The target was a bacterial DUF86 domain-containing protein. The site was a mostly helical surface, interrupted by a short loop, that mixed hydrophobic side chains with polar and acidic ones.

Target sequence: MSRSLKLYLEDILNSIRKIKSYTNQMTQAELSEDELKFDAVVYNLQIIGEATKNIPEDIRDRQIHIEWKKIIALRNIITHAYFSIDDEIVWDIIQTKLDPLKTCIELILKTENLEDNNEL

Starting nanobody (VHH): EVQLLESGGGEVQPGGSLRLSCAASGFTFSDSWMSWYRQAPGKQREWVSVINDEGSTLYAESVKGRFTISRDNAKNTLYLQMSSLRAEDTAVYYCARILPLGPRNSEKSWGQGTLVTVKP

Modelled complex:
């Protein structure tokens, strides 16, 4: 059993939850003008990227129904500082990329028998 | 002296295809992140797609599955293959270099744009 795997997956889910909470009911313009929240969003995207790097490759071999190419492409974009200077790309990731990632991570937790009774 | 020159725009029927090109000079293309943006008449410019220096890509949700961004580092050229075109895709398309460092609101290097018109 890998305690490290569960912790990485939970880090991803917790950071997604934080980003969604921070940006709730905001427009793109409002987020772009809110430096504190924008920095907090970018920080949590970097946590997601780093945690995703630590998902073992043998998990990819077992979880063949997960669209790993999409997850890896997202990871490669969000773990580099480059996206932090383009508000439009950050906004698109928040609005359209995080929920599919959350679904994939939840599926891994279920199928690797890592779920428990706690909220993530 | 960053120079970006878009080409390949034109008129097409709905469902048609076009390939846009962006010739780049004045910087190390192979180390740069490159993006496509578009601006429809009377609307704000919006992000379409990004490709990083390692070839990883993301797409705006409105074009996902229909557009493919690619790069040829030997030719210093960025491409956008557009298929299944819709009236909503009518816009001037711009390529841009995304600067990897600097303040969030750093000025991007833009091309002059190429017009894509999708007509019934």
């Amino acid at each position: 059993m890998s305690r490290s795997l569960k912790l990485y997956l939970e880090d991803i889910l917790n950071s997604i939850r934080k980003i969604k909470s921070y940006t709730n009911q905001m427009t793109q313009a409002e987020l772009s003008e809110d430096e504190l929240k924008f920095d907090a969003v970018v920080y949590n995207l970097q946590i997601i990227g780093e945690a995703t790097k630590n998902i073992p490759e043998d998990i990819r071999d077992r979880q063949i129904h997960i669209e790993w190419k999409k997850i890896i492409a997202l990871r490669n974009i969000i773990t580099h500082a480059y996206f932090s200077i383009d508000d439009e790309i950050v906004w698109d990731i928040i609005q359209t990329k995080l929920d599919p990632l959350k679904t994939c991570i939840e599926l891994i937790l279920k199928t690797e028998n890592l779920e428990d009774n706690n909220e993530l | 002296e960053v120079q970006l020159l878009e080409s390949g725009g034109g008129e097409v029927q709905p469902g048609g295809s076009l390939r846009l090109s962006c010739a780049a000079s004045g910087f190390t293309f192979s180390d740069s992140w490159m993006s496509w943006y578009r601006q429809a008449p009377g609307k704000q410019r919006e992000w379409v797609s990004v490709i990083n220096d390692e070839g990883s890509t993301l797409y705006a949700e409105s074009v996902k599955g229909r557009f493919t961004i690619s790069r040829d580092n030997a030719k210093n050229t960025l491409y956008l293959q557009m298929s299944s075109l819709r009236a909503e895709d009518t816009a001037v398309y711009y390529c841009a270099r995304i600067l990897p460092l600097g303040p969030r609101n750093s000025e991007k290097s833009w091309g002059q744009g190429t017009l894509v018109t999708v007509k019934p």

All structures and effects on binding below were computed predictions, not measurements. Residues are numbered sequentially along each chain, not by an antibody scheme. Each step made substitutions in the best binder so far, called the template.

## Step 1: Positions 99 and 104

Relative to the starting template, Leu99Asn with Arg104Gly was predicted to bind far worse. In CDR3, Leu99 had only grazed the target, whereas Arg104 had hydrogen-bonded to the target's Ser32 backbone, lain against its Phe38 and formed a salt bridge with its Asp87. The variant could not be placed reliably, plausibly because glycine offers none of arginine's side-chain chemistry.

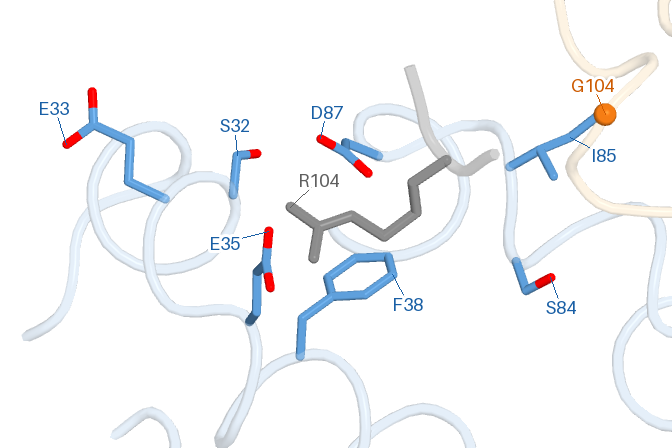
Arg104Gly overlaid on the template's pose, with the old residue gray, the new one orange and target residues, including Ser32, Phe38 and Asp87, blue. Here and below, any dashes link polar atoms that lie close in one sampled model; the description keeps to bonds found in a majority of the models.

## Step 2: Positions 100, 102 and 104

For the variant with Pro100Ser, Gly102Ser and Arg104Leu, predicted affinity declined sharply. Again no dependable pose emerged. Leucine cannot pair with target Asp87, though losing the proline that rested on target Tyr82, or the flexible glycine, may also have hurt.

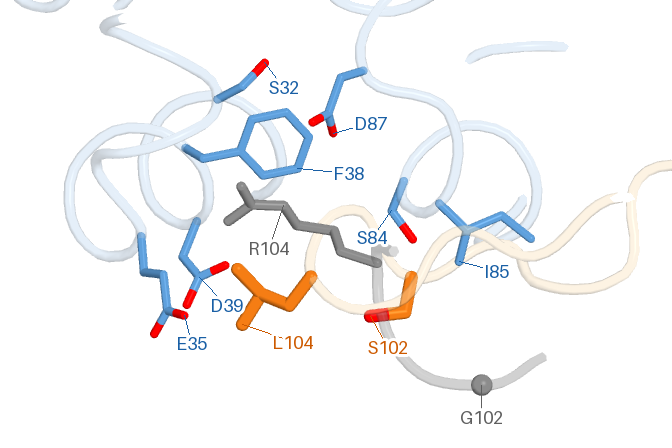
Arg104Leu and Gly102Ser overlaid on the template's pose, with target Phe38, Ile85 and Asp87.

## Step 3: Positions 100 and 104

With Pro100Glu and Arg104Tyr introduced, modelled affinity fell. Glu100 found no lasting partner, and Tyr104 merely brushed target Phe83 in place of arginine's contacts. The binder shifted, and its Trp33 lost packing against target Tyr82, suggesting that CDR3 helped set the pose.

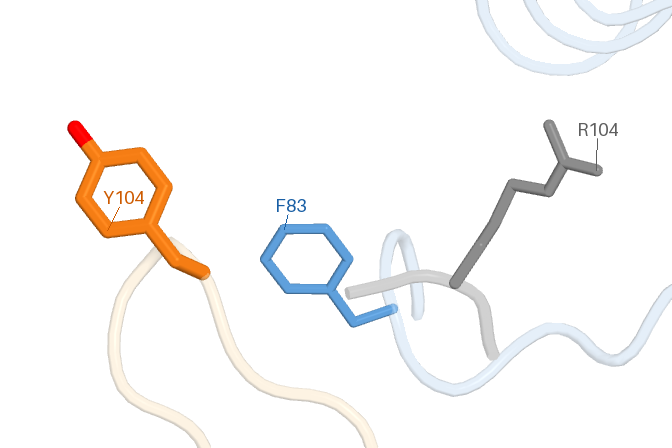
Arg104Tyr and target Phe83, with the template overlaid on the new pose.

## Step 4: Positions 56, 57 and 99

Ser56Asp, Thr57Glu and Leu99Glu were predicted to render the binder more potent, and were carried forward. In CDR2, Asp56 kept serine's hydrogen bond to target Asn76 and added packing against target Ala73, Asn76 and Ile77. Glu57 stayed peripheral, and Glu99 had no stable contact. The closer fit against the helix may have outweighed packing lost at target Tyr82 and Ile89.

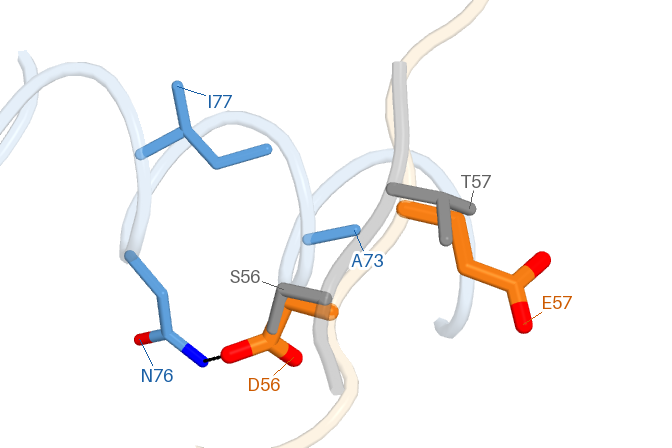
Ser56Asp and Thr57Glu with target Ala73, Asn76 and Ile77.

## Step 5: Positions 56 and 100

The predicted effect of Asp56Ser with Pro100Phe was much weaker binding. Ser56 still bonded to target Asn76 but no longer pressed on target Ala73. Phe100 settled against target Tyr82 and Ile85, while binder Arg104 lost its salt bridge, so the bulky ring may have disturbed CDR3.

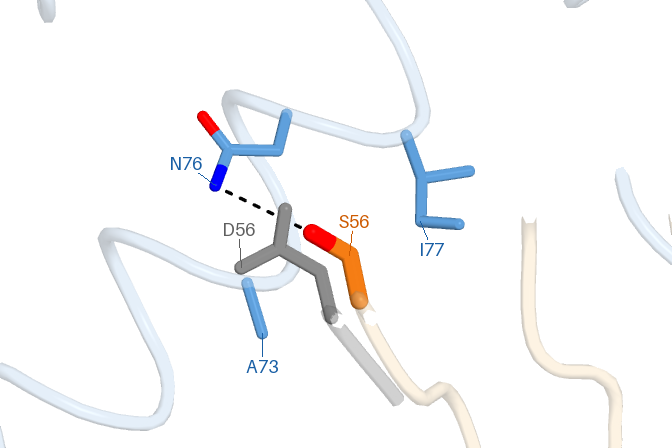
Asp56Ser with target Ala73, Asn76 and Ile77.

## Step 6: Positions 58 and 104

Relative to the template, Leu58Val with Arg104Tyr was expected to bind far worse. CDR2's Leu58 had nestled among target Leu74, Ile77, Ile93 and Lys97, of which the shorter valine reached only Ile77. Tyr104 exchanged arginine's partners for target Val42, Gln46 and the Tyr82 backbone, apparently too little compensation.

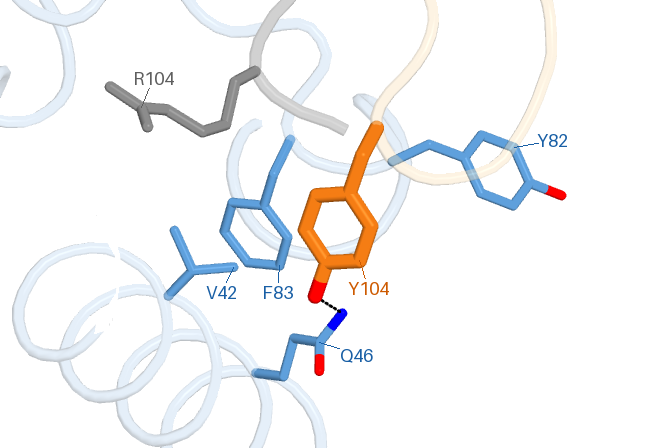
Arg104Tyr and target Val42, Gln46 and Tyr82, with the template overlaid on the new pose.

## Step 7: Positions 33 and 106

For the Trp33His and Ser106Leu variant, computed affinity declined. CDR1's Trp33 had spanned target Ile77, His80 and Ile85, while the smaller histidine met target His80 and Tyr82. Losing that hydrophobic cover may have cost more than Leu106 gained against target Ile85 and Asp86.

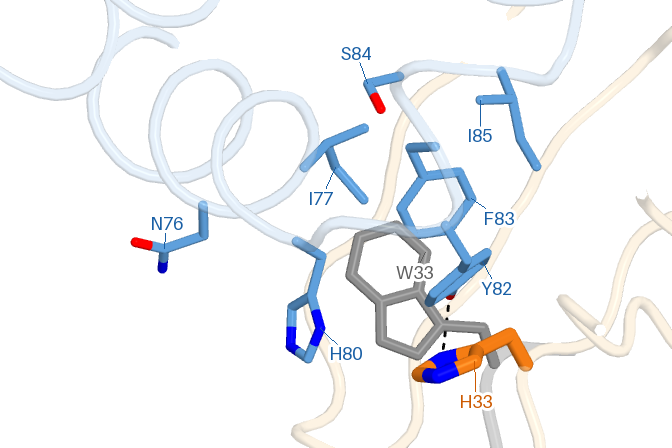
Trp33His with target Ile77, His80, Tyr82 and Ile85.

## Step 8: Positions 57 and 104

With Glu57Pro and Arg104Gln introduced, predicted affinity fell steeply. There was no trustworthy pose to inspect. Glutamine lacks the charge to pair with target Asp87, and proline may have distorted the backbone between binder Asp56 and Leu58.

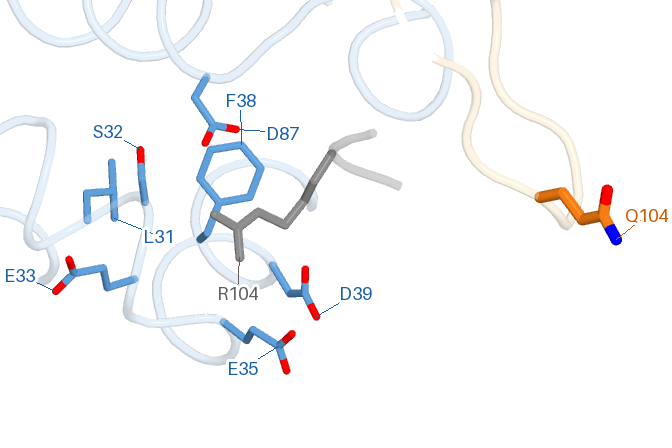
Arg104Gln overlaid on the template's pose, with target Ser32, Phe38 and Asp87.

## Step 9: Positions 98 and 106

Ile98Met and Ser106Ala rendered the modelled binder more potent, and both entered the template. Ile98 had leaned on target Ser84, whereas flexible Met98 skimmed target Ser84, Ile85, Asp86 and Ile89. Ala106, like serine, touched the target only lightly. These contacts did not explain the gain.

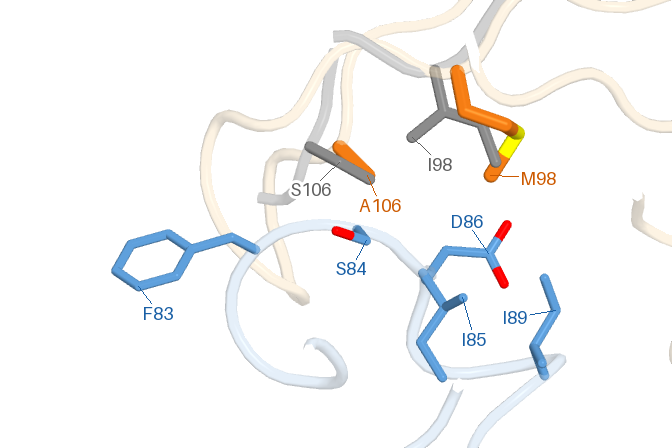
Ile98Met and Ser106Ala with target Ser84, Ile85, Asp86 and Ile89.

## Step 10: Positions 33, 98 and 104

The modelled effect of Trp33Gln, Met98Ile and Arg104Ser was far weaker binding. Gln33 gave up tryptophan's packing against target Ile77, His80, Ser84 and Ile85. Ser104 bonded to target Asp39 but left Ser32, Glu35 and Phe38, while Ile98 met target Asp86. Removing both large side chains plausibly loosened the interface.

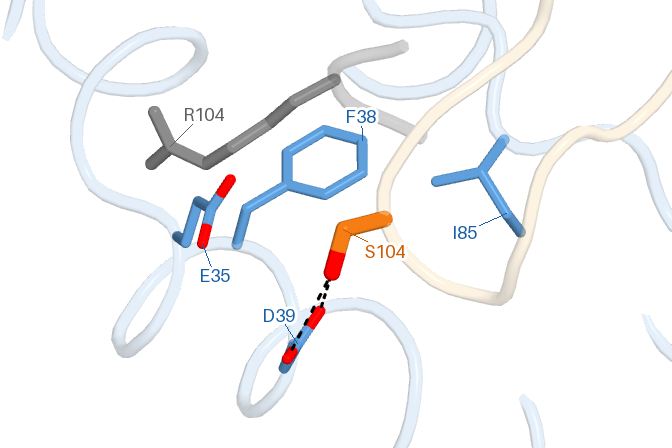
Arg104Ser and target Glu35, Phe38 and Asp39, with the template overlaid on the new pose.

## Step 11: Positions 58 and 102

Relative to the template, Leu58Phe with Gly102Asn was predicted to bind much worse. The complex was too uncertain to read. Phenylalanine may have overfilled the space between target Leu74, Ile77 and Ile93, or asparagine may have constrained CDR3.

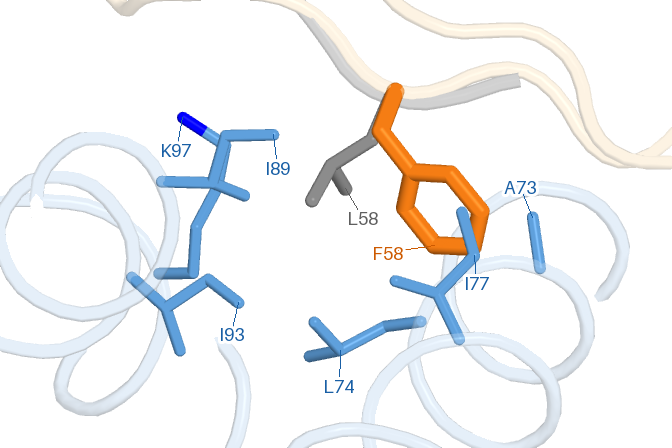
Leu58Phe overlaid on the template's pose, with target Leu74, Ile77, Ile93 and Lys97.

## Step 12: Positions 101 and 103

For the Leu101Ser and Pro103Arg variant, predicted affinity improved, making it the template. Neither new residue made much contact, and proline's packing against target Tyr82 disappeared. However, binder Arg104 now lay against that tyrosine, while binder Asn105 bonded to it backbone to backbone and pressed on target Asp86. The benefit probably came indirectly, through a reshaped CDR3.

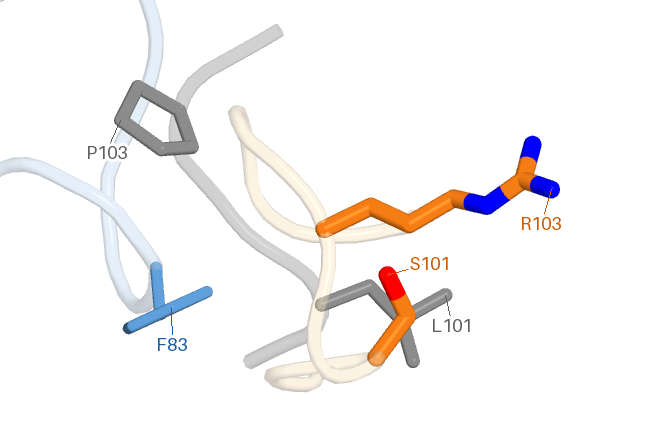
Pro103Arg, Leu101Ser and target Phe83, with the previous template overlaid on the new pose.

## Step 13: Positions 102 and 105

With Gly102Val and Asn105His introduced, computed affinity fell. Val102 remained marginal. His105 rested against target Phe38 and Asp87 but lacked asparagine's hydrogen bonds to target Tyr82 and Asp87. A backbone bond to target Phe83 also moved from binder Ala106 to Ser101, suggesting a less suitable loop shape.

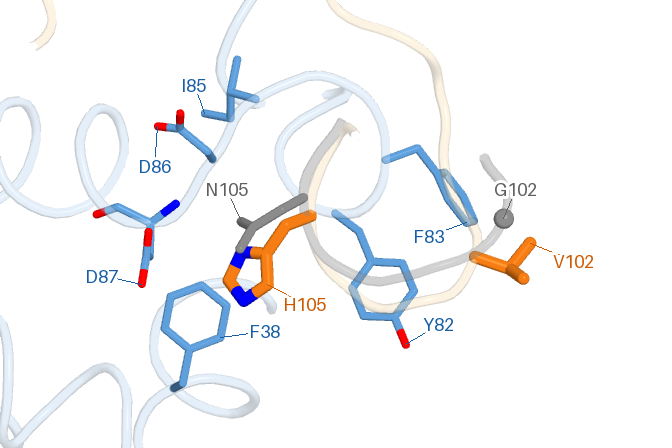
Asn105His and Gly102Val with target Phe38, Tyr82, Phe83 and Asp87.

## Step 14: Positions 58 and 104

Leu58Val with Arg104Lys was predicted to render the binder less potent. Val58 lost target Leu74 and Ile93. Lys104 retained target Ser32 and Phe38 but missed Tyr82 and the Asp87 salt bridge, hinting that arginine's broad guanidinium group mattered as well as its charge.

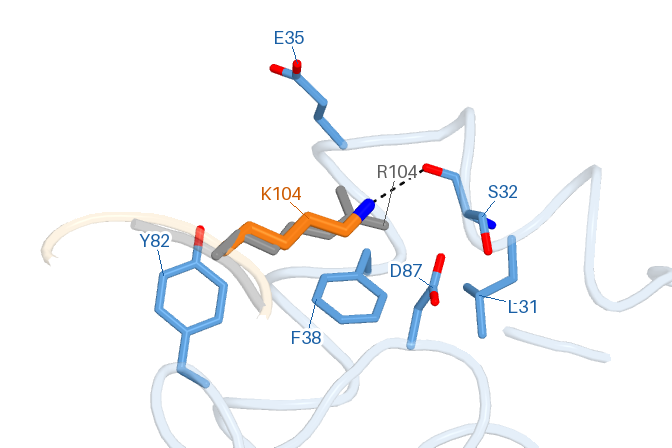
Arg104Lys with target Ser32, Phe38, Tyr82 and Asp87.

## Step 15: Positions 56 and 98

The predicted effect of the reversions Asp56Ser and Met98Ile was weaker binding. Ser56 preserved aspartate's contacts, while position 98 switched from target Ile85 to Ser84. Binder Asn105 and Ala106 lost backbone bonds to target Tyr82 and Phe83, perhaps because branched isoleucine repositioned CDR3.

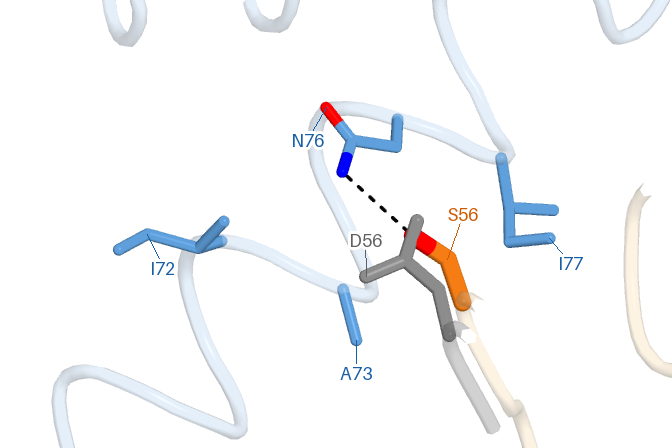
Asp56Ser with target Ile72, Ala73, Asn76 and Ile77.

## Step 16: Positions 33 and 105

Relative to the template, Trp33Ser with Asn105His was expected to bind far worse. Ser33 scarcely reached target Ser84, His105 had no persistent partner, and binder framework residue Trp47 let go of target Glu88. The losses of packing and hydrogen bonding probably compounded each other.

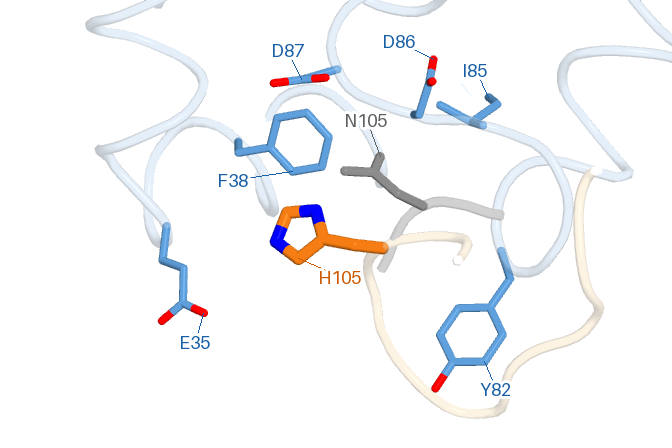
Asn105His with target Tyr82, Asp86 and Asp87.

## Step 17: Positions 98 and 104

For the Met98Ile and Arg104Gly variant, expected affinity declined greatly. Ile98 again traded target Ile85 for Ser84. Gly104 made only a backbone bond to target Tyr82, and binder Asn105 lost bonds to target Tyr82 and Asp87, consistent with arginine also supporting its neighbour.

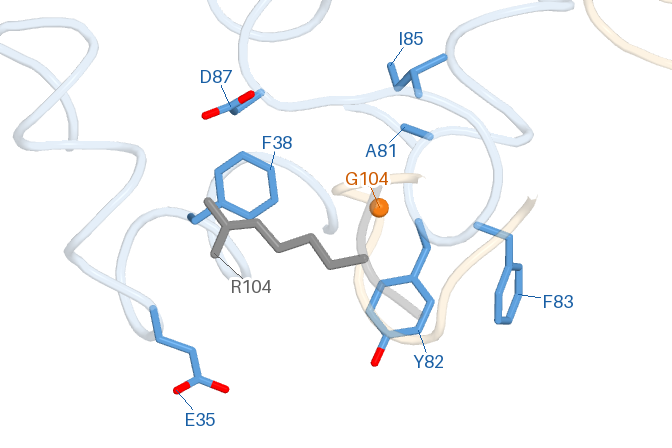
Arg104Gly with target Phe38, Tyr82 and Asp87.

## The resulting design

The best design came from step 12 and was predicted to bind far better than the start. It carried Ser56Asp, Thr57Glu, Ile98Met, Leu99Glu, Leu101Ser, Pro103Arg and Ser106Ala.

Final sequence: EVQLLESGGGEVQPGGSLRLSCAASGFTFSDSWMSWYRQAPGKQREWVSVINDEGDELYAESVKGRFTISRDNAKNTLYLQMSSLRAEDTAVYYCARMEPSGRRNAEKSWGQGTLVTVKP

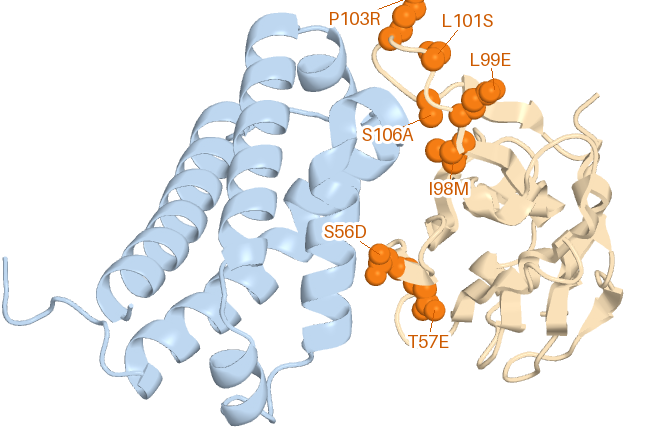
The final complex, with the target pale blue, the binder pale orange and side chains differing from the start as orange spheres.

## What the predictions favored

Substitutions always came in groups, so preferences at single positions are inferences. The predictions favored a large aromatic at binder position 33, covering target Ile77, His80 and Ile85, and leucine at 58, fitting among target Leu74, Ile77 and Ile93. Arginine suited 104, where it combined packing against target Phe38 with a salt bridge to target Asp87. Every variant replacing it fared worse, even with lysine.

The predictions also favored a CDR3 that paired with the target's backbone around Tyr82 to Ile85, using hydrogen-bonding Asn105 and small Ala106, with flexible Met98 nearby. In CDR2, short, polar Asp56 suited target Asn76. Binder Tyr37, Trp47, Tyr59, Glu61 and Lys108 engaged the target between Asp86 and Lys97 but were never varied.

The predictions argued against shrinking binder Trp33, putting valine or phenylalanine at 58, restoring isoleucine at 98, placing histidine at 105, and replacing Pro100, Gly102 or Arg104.